Engineer: The target is a DUF3558 domain-containing protein from Deinococcus.

Target sequence: MHILSPVCHTRFFSAALLLSLLPVASAAPTAPSFHLCQLMSPAVVKSTFAPIADGRSLEKPLEGIGGKSCSYRVPSPTAPGAPNLEQVRALIETAFFDSAGTARLALAADMDRAREGKLTNIAKLKGLGDAAFVSQQGETVSIRVIRGRMLMAVNVGKVDASFKARQDVAMSLAKQALSRLPIVK

Starting minibinder: MSLDDARRQIEQKIEIGEDDGGPVIVVPFIADDGTLVEIDFDFPASVTLEDARRLAEAFAAKLGSIPPAELSVEERIEQYKELMDEVVEEANR

Here is the predicted structure of the unmutated complex.
């Protein structure tokens, strides 16, 4: 096998894109098999990002190892290495717990941590999964939602976007993912 | 969650994608000032997506065995380049 060496380049995102993260993918043997990036409709995702993409193209999605996460980038044409107010970074992650009760406890713990961490704009969301909340850390808006044994996090970061604009994108991504992900009781 | 815990979790989020010229492995880390840095390793079209997934898994395993050190952004980029070179070299043996 002859694998040629890769070309390397680096991208920088502002400190405000520090993500509220799920634990690395569950090793639980009952986690369903799927590739989240493949479940998401490219056309719907593109239209979802349009309000915060400033006319720039959404890059092809990036898949986490194991397929349980999917991320998106909208690059900026400005100089690399500096924080970029126009850059967009988004991440959808899923984790599966042993029971719906354990998933619900994990969501409650996440909300407690958001309060203790002095995150802003913390609010419960109705009509999304079994339970959900939104929070903001710097330039990143995060929605955490449970459905059955699943906890999903949707993070949307853009420095110069309003909370509402980022929340709208995060909500749309969450709704699309929930509509396409298997329900695991 | 502490900043150190968040850094460790982010640094485990290695991602794989496909650009026009071939597969890409994206490796993140958090700089001391909180900046998210992503290193894109762009492979030529002769490398399959399945090969890139195997390389990404091998990279993640090697990264997990490296003791923490205080490195500048530039030093961390060089460390990750060297680590990827090792992964590629081992895959070719």
């Amino acid at each position: 096998m002859h694998i040629l060496s890769p070309v390397c380049h680096t991208r920088f995102f502002s400190a405000a894109l520090l993500l509220s993260l799920l634990p690395v993918a569950s090793a639980a043997p009952t986690a369903p098999s799927f590739h989240l990036c493949q479940l998401m409709s490219p056309a719907v995702v593109k239209s979802t990002f349009a309000p915060i993409a400033d006319g720039r193209s959404l890059e092809k999605p990036l898949e986490g190892i194991g397929g349980k996460s999917c991320s998106y980038r909208v690059p900026s044409p400005t100089a690399p290495g500096a924080p970029n107010l126009e850059q967009v970074r988004a991440l959808i992650e899923t984790a599966f717990f042993d029971s719906a009760g354990t998933a619900r406890l994990a969501l409650a713990a996440d909300m407690d941590r958001a309060r203790e961490g002095k995150l802003t704009n913390i609010a419960k969301l109705k009509g999304l999964g079994d339970a959900a909340f939104v929070s903001q850390q710097g330039e990143t808006v995060s929605i955490r939602v449970i459905r059955g044994r699943m906890l999903m996090a949707v993070n949307v970061g853009k420095v110069d976007a309003s909370f509402k604009a980022r929340q709208d994108v995060a909500m749309s991504l969450a709704k699309q993912a929930l509509s396409r992900l298997p329900i695991v009781k | 969650m502490s900043l150190d815990d968040a850094r460790r979790q982010i640094e485990q989020k290695i991602e794989i994608g496909e650009d026009d010229g071939g597969p890409v492995i994206v490796v993140p880390f958090i700089a001391d000032d909180g900046t998210l840095v992503e290193i894109d390793f762009d492979f030529p079209a002769s490398v399959t997506l399945e090969d890139a997934r195997r390389l990404a898994e091998a990279f993640a395993a090697k990264l997990g065995s490296i003791p923490p050190a205080e490195l500048s952004v530039e030093e961390r980029i060089e460390q990750y380049k060297e680590l990827m070179d090792e992964v590629v070299e081992e895959a070719n043996r």

Analyst: All structures and outcomes here are computed predictions, with no experiment to confirm them.

Engineer: Binder L55, in helix 2, rests against target I3. What does L55N do?

Analyst: It is predicted to be tolerated, with no real change. The polar asparagine makes no consistent contact with the target, which suggests that this hydrophobic contact is dispensable. The starting sequence remains the working design.

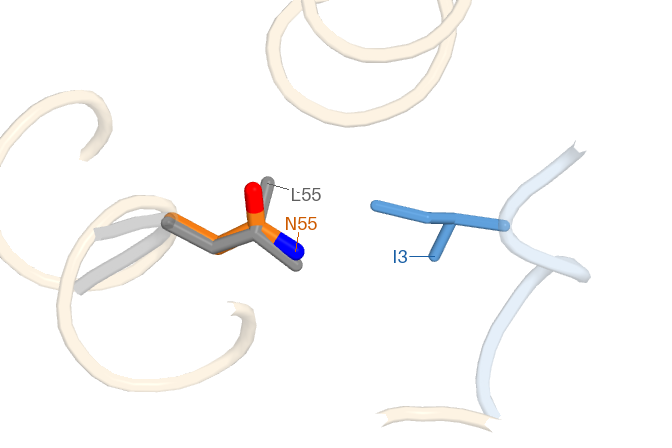
L55N beside target I3, with the old side chain in gray, the new one in orange and the target in blue. These views use one predicted model apiece and draw its polar contacts as dashes; only those that persist from model to model count as bonds in the text.

Engineer: Binder I16, in strand 1, makes a backbone hydrogen bond with target E63 and lies against target I65. Binder R54, in helix 2, has no lasting target contact. How does I16W+R54F fare?

Analyst: It comes out far behind in the prediction and is dropped. The binder cannot be placed reliably, so there are no new contacts to read. Tryptophan may be too bulky beside target I65, but either substitution could contribute.

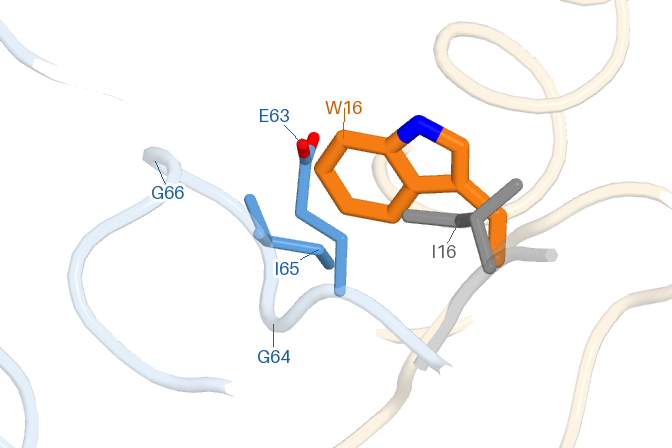
I16W laid onto the earlier design's pose, near target E63, G64, I65 and G66.

Engineer: What about F41Y? That phenylalanine, in the binder's strand 3, touches target P6 and C8.

Analyst: The mutant scores about level with the working design, so F41 stays. Tyrosine meets the same residues. The aromatic ring probably does the work, with the hydroxyl neither helping nor intruding.

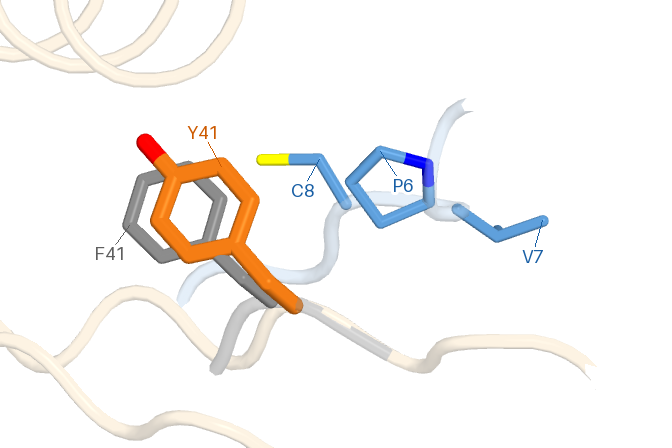
F41Y with target P6, V7 and C8.

Engineer: Binder N92, in helix 3, contacts target H2 and I3 and hydrogen-bonds to the I3 backbone. What happens with N92E?

Analyst: Predicted binding hardly moves, and N92 is retained. Glutamate still touches target I3 and bonds to its backbone, but lets go of H2, apparently at little cost.

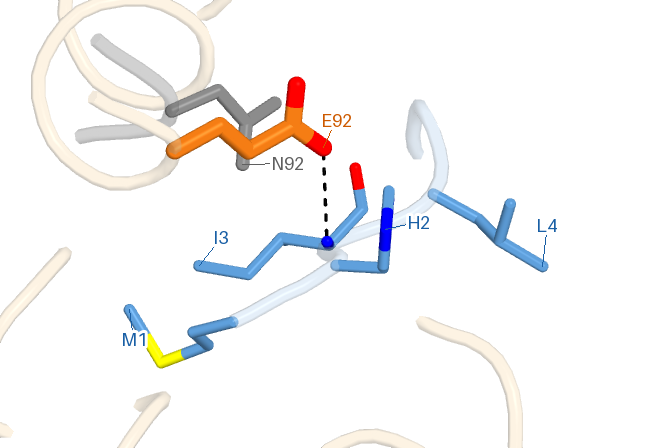
N92E with target M1, H2, I3 and L4.

Engineer: The binder's loop residue K13 forms a salt bridge with target E93 and a hydrogen bond to the backbone of target L22. What does K13E+L55V do, given that it also changes the leucine against target I3?

Analyst: It is predicted to weaken binding and is set aside. Binder E13 puts a negative charge near target E93, while V55 only grazes target I3. Binder I16 also loses target I65, although binder Q9, V47 and D51 gain contacts with target L22, I3 and M1, respectively. Repulsion in place of a salt bridge is a plausible cause, especially as position 55 tolerates asparagine, but neither substitution is tested alone.

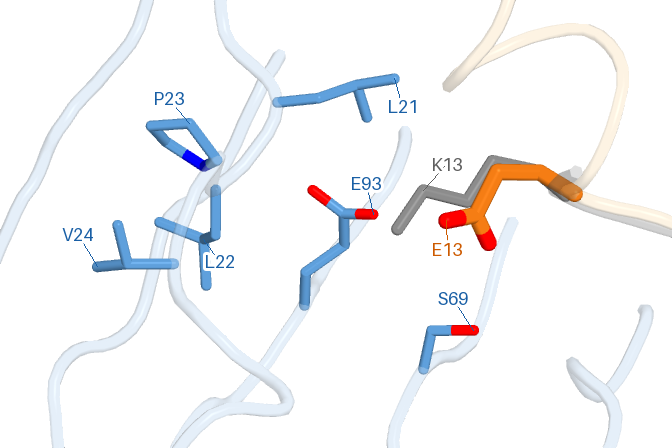
K13E among target L21, L22, P23, V24, S69 and E93.

Engineer: Back at binder I16, with its backbone bond to target E63 and its side chain on target I65, what does I16N do?

Analyst: It is predicted to be severely damaging, so isoleucine stays. No dependable binding arrangement emerges. Asparagine is similar in size but polar, so the position probably needs a hydrophobic side chain, both to cover target I65 and to support the strand.

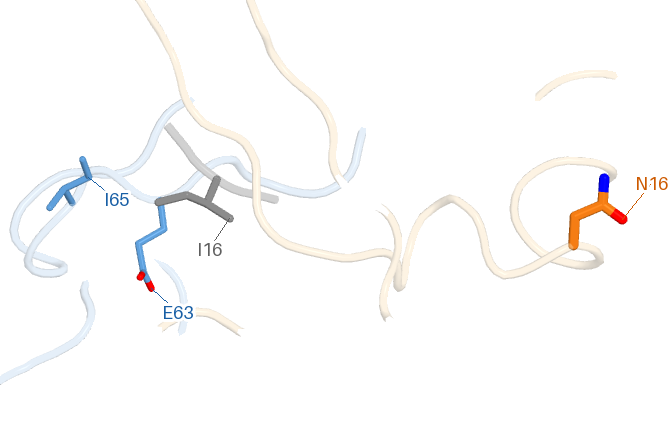
I16N superimposed on the earlier design's pose, beside target E63 and I65.

Engineer: Binder D42, in strand 3, pairs its backbone with target V7 and hydrogen-bonds to target H9, while N92 meets target H2 and I3. How does D42E+N92E compare?

Analyst: It comes out about even, leaving the working design unchanged. Binder E42 keeps the backbone pairing and trades the hydrogen bond to target H9 for packing. Binder E92 now touches only target H2. Neither lost hydrogen bond seems essential.

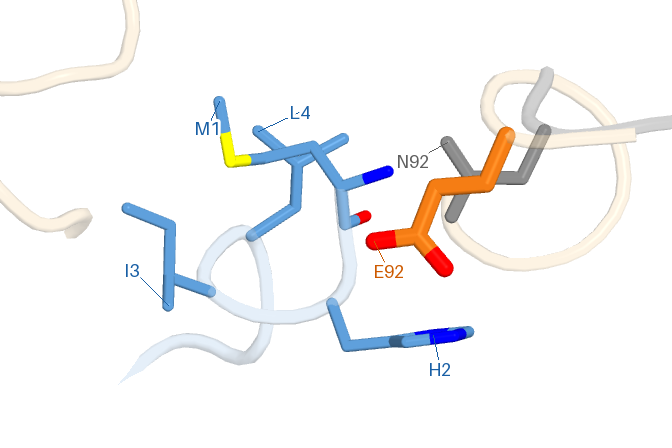
N92E in the double mutant, near target M1, H2, I3 and L4.

Engineer: The binder's own M1, in a loop, just brushes target L21. What about M1I?

Analyst: The prediction is essentially unchanged, and the substitution is not adopted. Isoleucine makes only a glancing contact, with target R113, so this end of the binder probably contributes little.

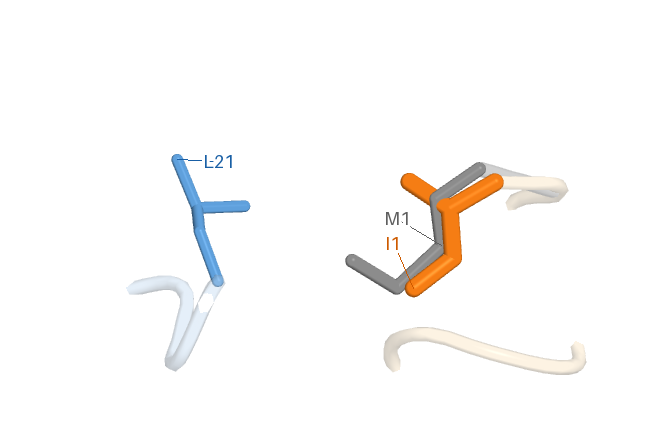
Binder M1I shown with target L21.

Engineer: Binder E38, in strand 3, pairs its backbone with target R11, touches F13 and forms salt bridges with R73 and R89. What does I16Q+E38Y do, changing the isoleucine beside target E63 and I65 as well?

Analyst: It scores far below the working design and is discarded. The binder has no trustworthy placement. Tyrosine removes the charge facing the target's arginines, and glutamine makes position 16 polar, as asparagine does. Either change could account for the loss.

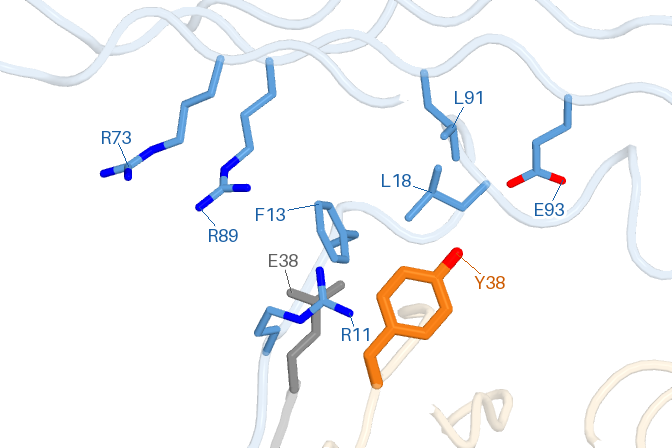
E38Y with target residues including R11, F13, R73 and R89.

Engineer: Binder E15, in strand 1, touches target L62 and E63, hydrogen-bonds to S71 and forms a salt bridge with R89. How does E15L+D42E fare, with the aspartate beside target V7 and H9 changed too?

Analyst: It is predicted to strengthen binding and becomes the working design. Binder L15 sits against target L62 and S71 without the polar bonds, while E42 keeps its backbone bond to target V7 and leans on H9. Burying a charge costs hydration, so leucine may suit the surface around target L62 better. The neutral showing of D42E+N92E fits that reading, though E15L is never isolated.

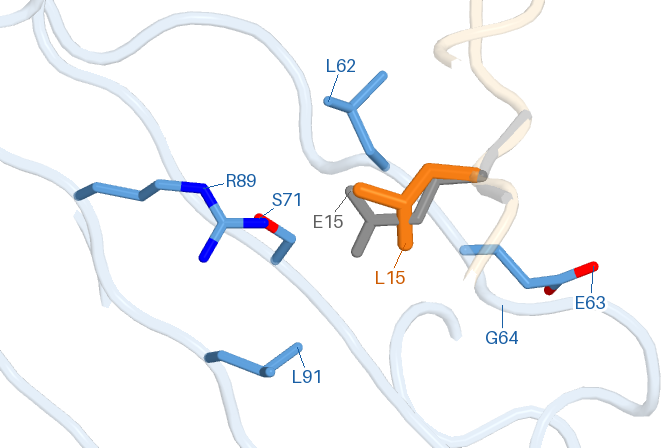
E15L with target residues including L62, E63, S71 and R89.

Engineer: Binder F41 contacts target P6 and C8, and binder K81, in helix 3, also reaches C8. What does F41R+K81V do on this new background?

Analyst: The pair is predicted to weaken binding greatly and is rejected. The binder sits differently, and neither new residue holds a target contact. A charged arginine may fit poorly where the ring lay, and valine may be too short to reach, but their effects cannot be separated.

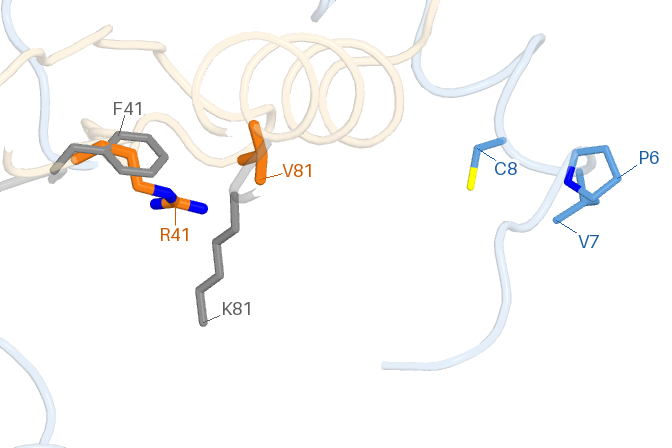
F41R+K81V with target P6, V7 and C8.

Engineer: Binder V26, in strand 2, rests on target L62. What happens with V26P?

Analyst: It falls far behind in the prediction, so valine stays. No convincing complex is modelled. Proline lacks a backbone amide hydrogen and restricts backbone angles, so it probably disrupts the binder's sheet.

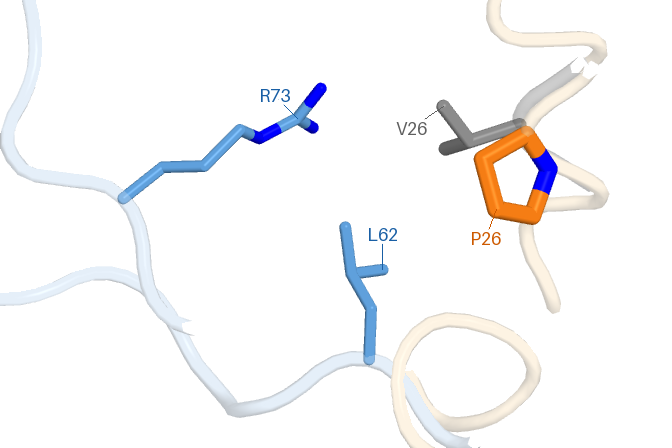
V26P laid onto the earlier design's pose, near target L62 and R73.

Engineer: And V26M, at that same contact with target L62?

Analyst: It scores below the working design, less drastically than proline, and is not kept. Methionine still touches target L62, but binder L15 exchanges its contact with target S71 for one with E63. The longer side chain may crowd a patch that compact valine fits.

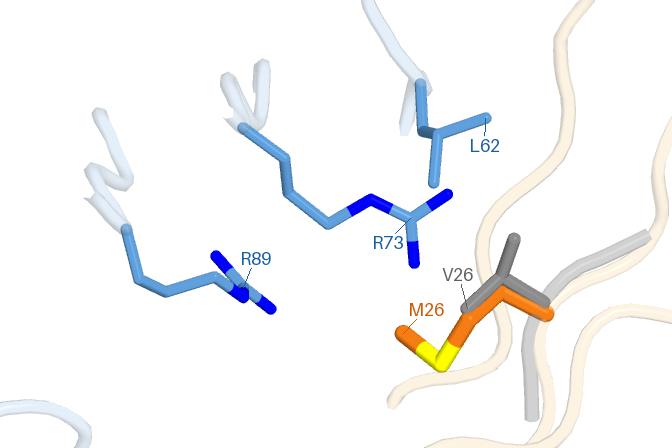
V26M with target L62, R73 and R89.

Engineer: Binder E42 pairs its backbone with target V7 and lies against target H9. What does E42H do?

Analyst: It comes out ahead in the prediction, so the working design now carries H42 alongside L15. Histidine keeps the backbone bond but loses the packing with target H9, and binder I10 loses target L21. These contacts do not explain the gain.

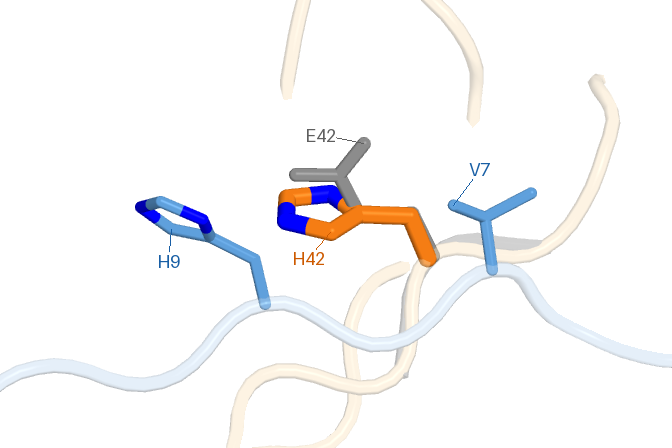
E42H beside target V7 and H9.

Engineer: How about I16V+K81R? Binder I16 bonds to the backbone of target E63 and covers I65, while binder K81 touches target C8.

Analyst: It is predicted to be damaging, and both original residues stay. Valine preserves the backbone bond but no longer reaches target I65, while arginine still meets C8. Binder L36 and E38 lose packing with target R89, and binder I10 and I30 gain target L18. The shorter side chain at 16 may be responsible, though K81R cannot be excluded.

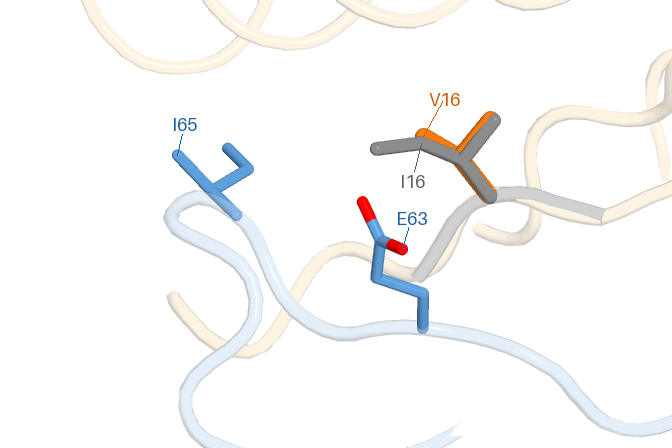
I16V beside target E63 and I65.

Engineer: The binder's loop residue P44 lies against target L4, and N92 touches target H2 and I3, bonding to the I3 backbone. What does P44L+N92F do?

Analyst: The mutant scores below the working design and is dropped. Binder L44 merely skims target I3, and F92 contacts target H2 and L4 without the hydrogen bond. Binder F43 loses target I3, and L36 and E38 lose packing with target R89, despite new contacts from binder I10 and K13 around target L21. The pair may unsettle the fit around the target's N-terminus, with neither substitution singled out.

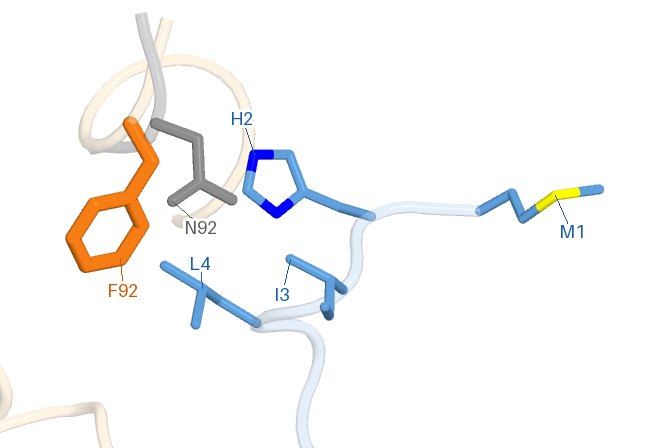
N92F with target M1, H2, I3 and L4.

Engineer: What about L55I, where the binder's helix 2 meets target I3?

Analyst: It makes no appreciable difference to the prediction, so leucine stays. Isoleucine keeps the contact with target I3, consistent with a fairly permissive position.

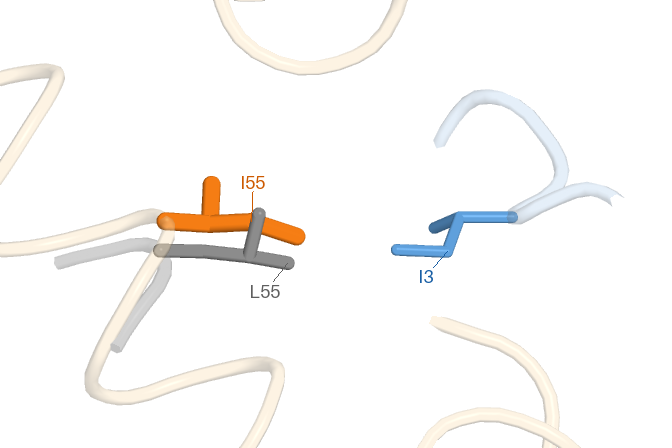
L55I beside target I3.

Engineer: Binder E38 pairs its backbone with target R11, lies against F13 and R89, and forms salt bridges with R73 and R89. How does E38D fare?

Analyst: It is predicted to be tolerated without a gain, so E38 remains. Aspartate preserves all those interactions, suggesting that either length of acidic side chain can reach the arginines.

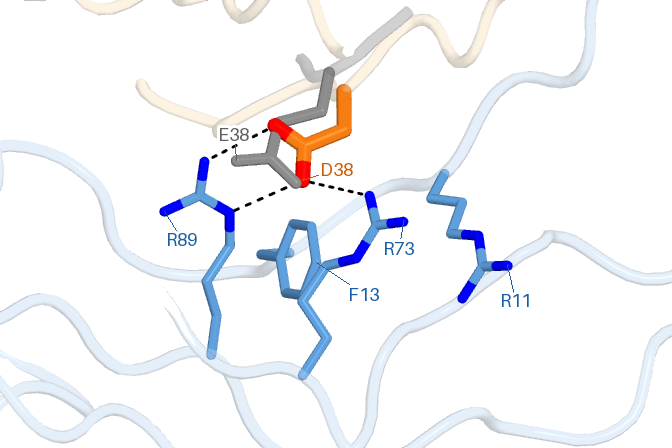
E38D with target R11, F13, R73 and R89.

Engineer: Which design is best overall?

Analyst: The one carrying E15L+D42H relative to the start. It scores above the starting minibinder, and its interface is predicted with confidence.

Final sequence: MSLDDARRQIEQKILIGEDDGGPVIVVPFIADDGTLVEIDFHFPASVTLEDARRLAEAFAAKLGSIPPAELSVEERIEQYKELMDEVVEEANR

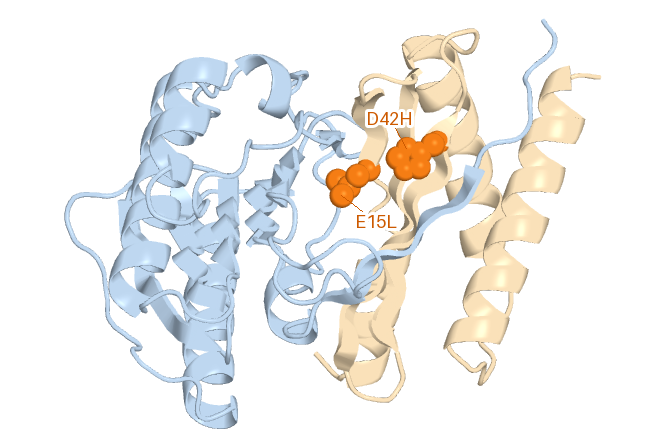
The whole final complex, with the target pale blue, the binder pale orange and the side chains changed by E15L+D42H as orange spheres.

Engineer: What does this target want from a binder?

Analyst: The predictions favor a strand laid along the target's own, with binder positions 36, 38, 40 and 42 pairing their backbones with target F13, R11, H9 and V7. Acidic side chains at binder 38 and 40 meet the target's arginines, R11, R73 and R89, and either glutamate or aspartate serves at 38. An aromatic ring suits binder 41, beside target P6, and histidine is favored over glutamate at 42 for reasons that remain unclear.

They also favor closely fitted hydrophobic side chains against target L62 and I65: isoleucine at binder 16, valine at 26 and probably leucine at 15. Lysine at binder 13 complements target E93. Binder positions 1 and 55 are more forgiving, and 92 accepts glutamate.

The predictions disfavor a polar residue at binder 16 and proline or methionine at 26. With less certainty, because the evidence comes from paired substitutions, they also argue against a larger or smaller side chain at 16, a negative charge at 13, losing the acid at 38, F41R+K81V and P44L+N92F.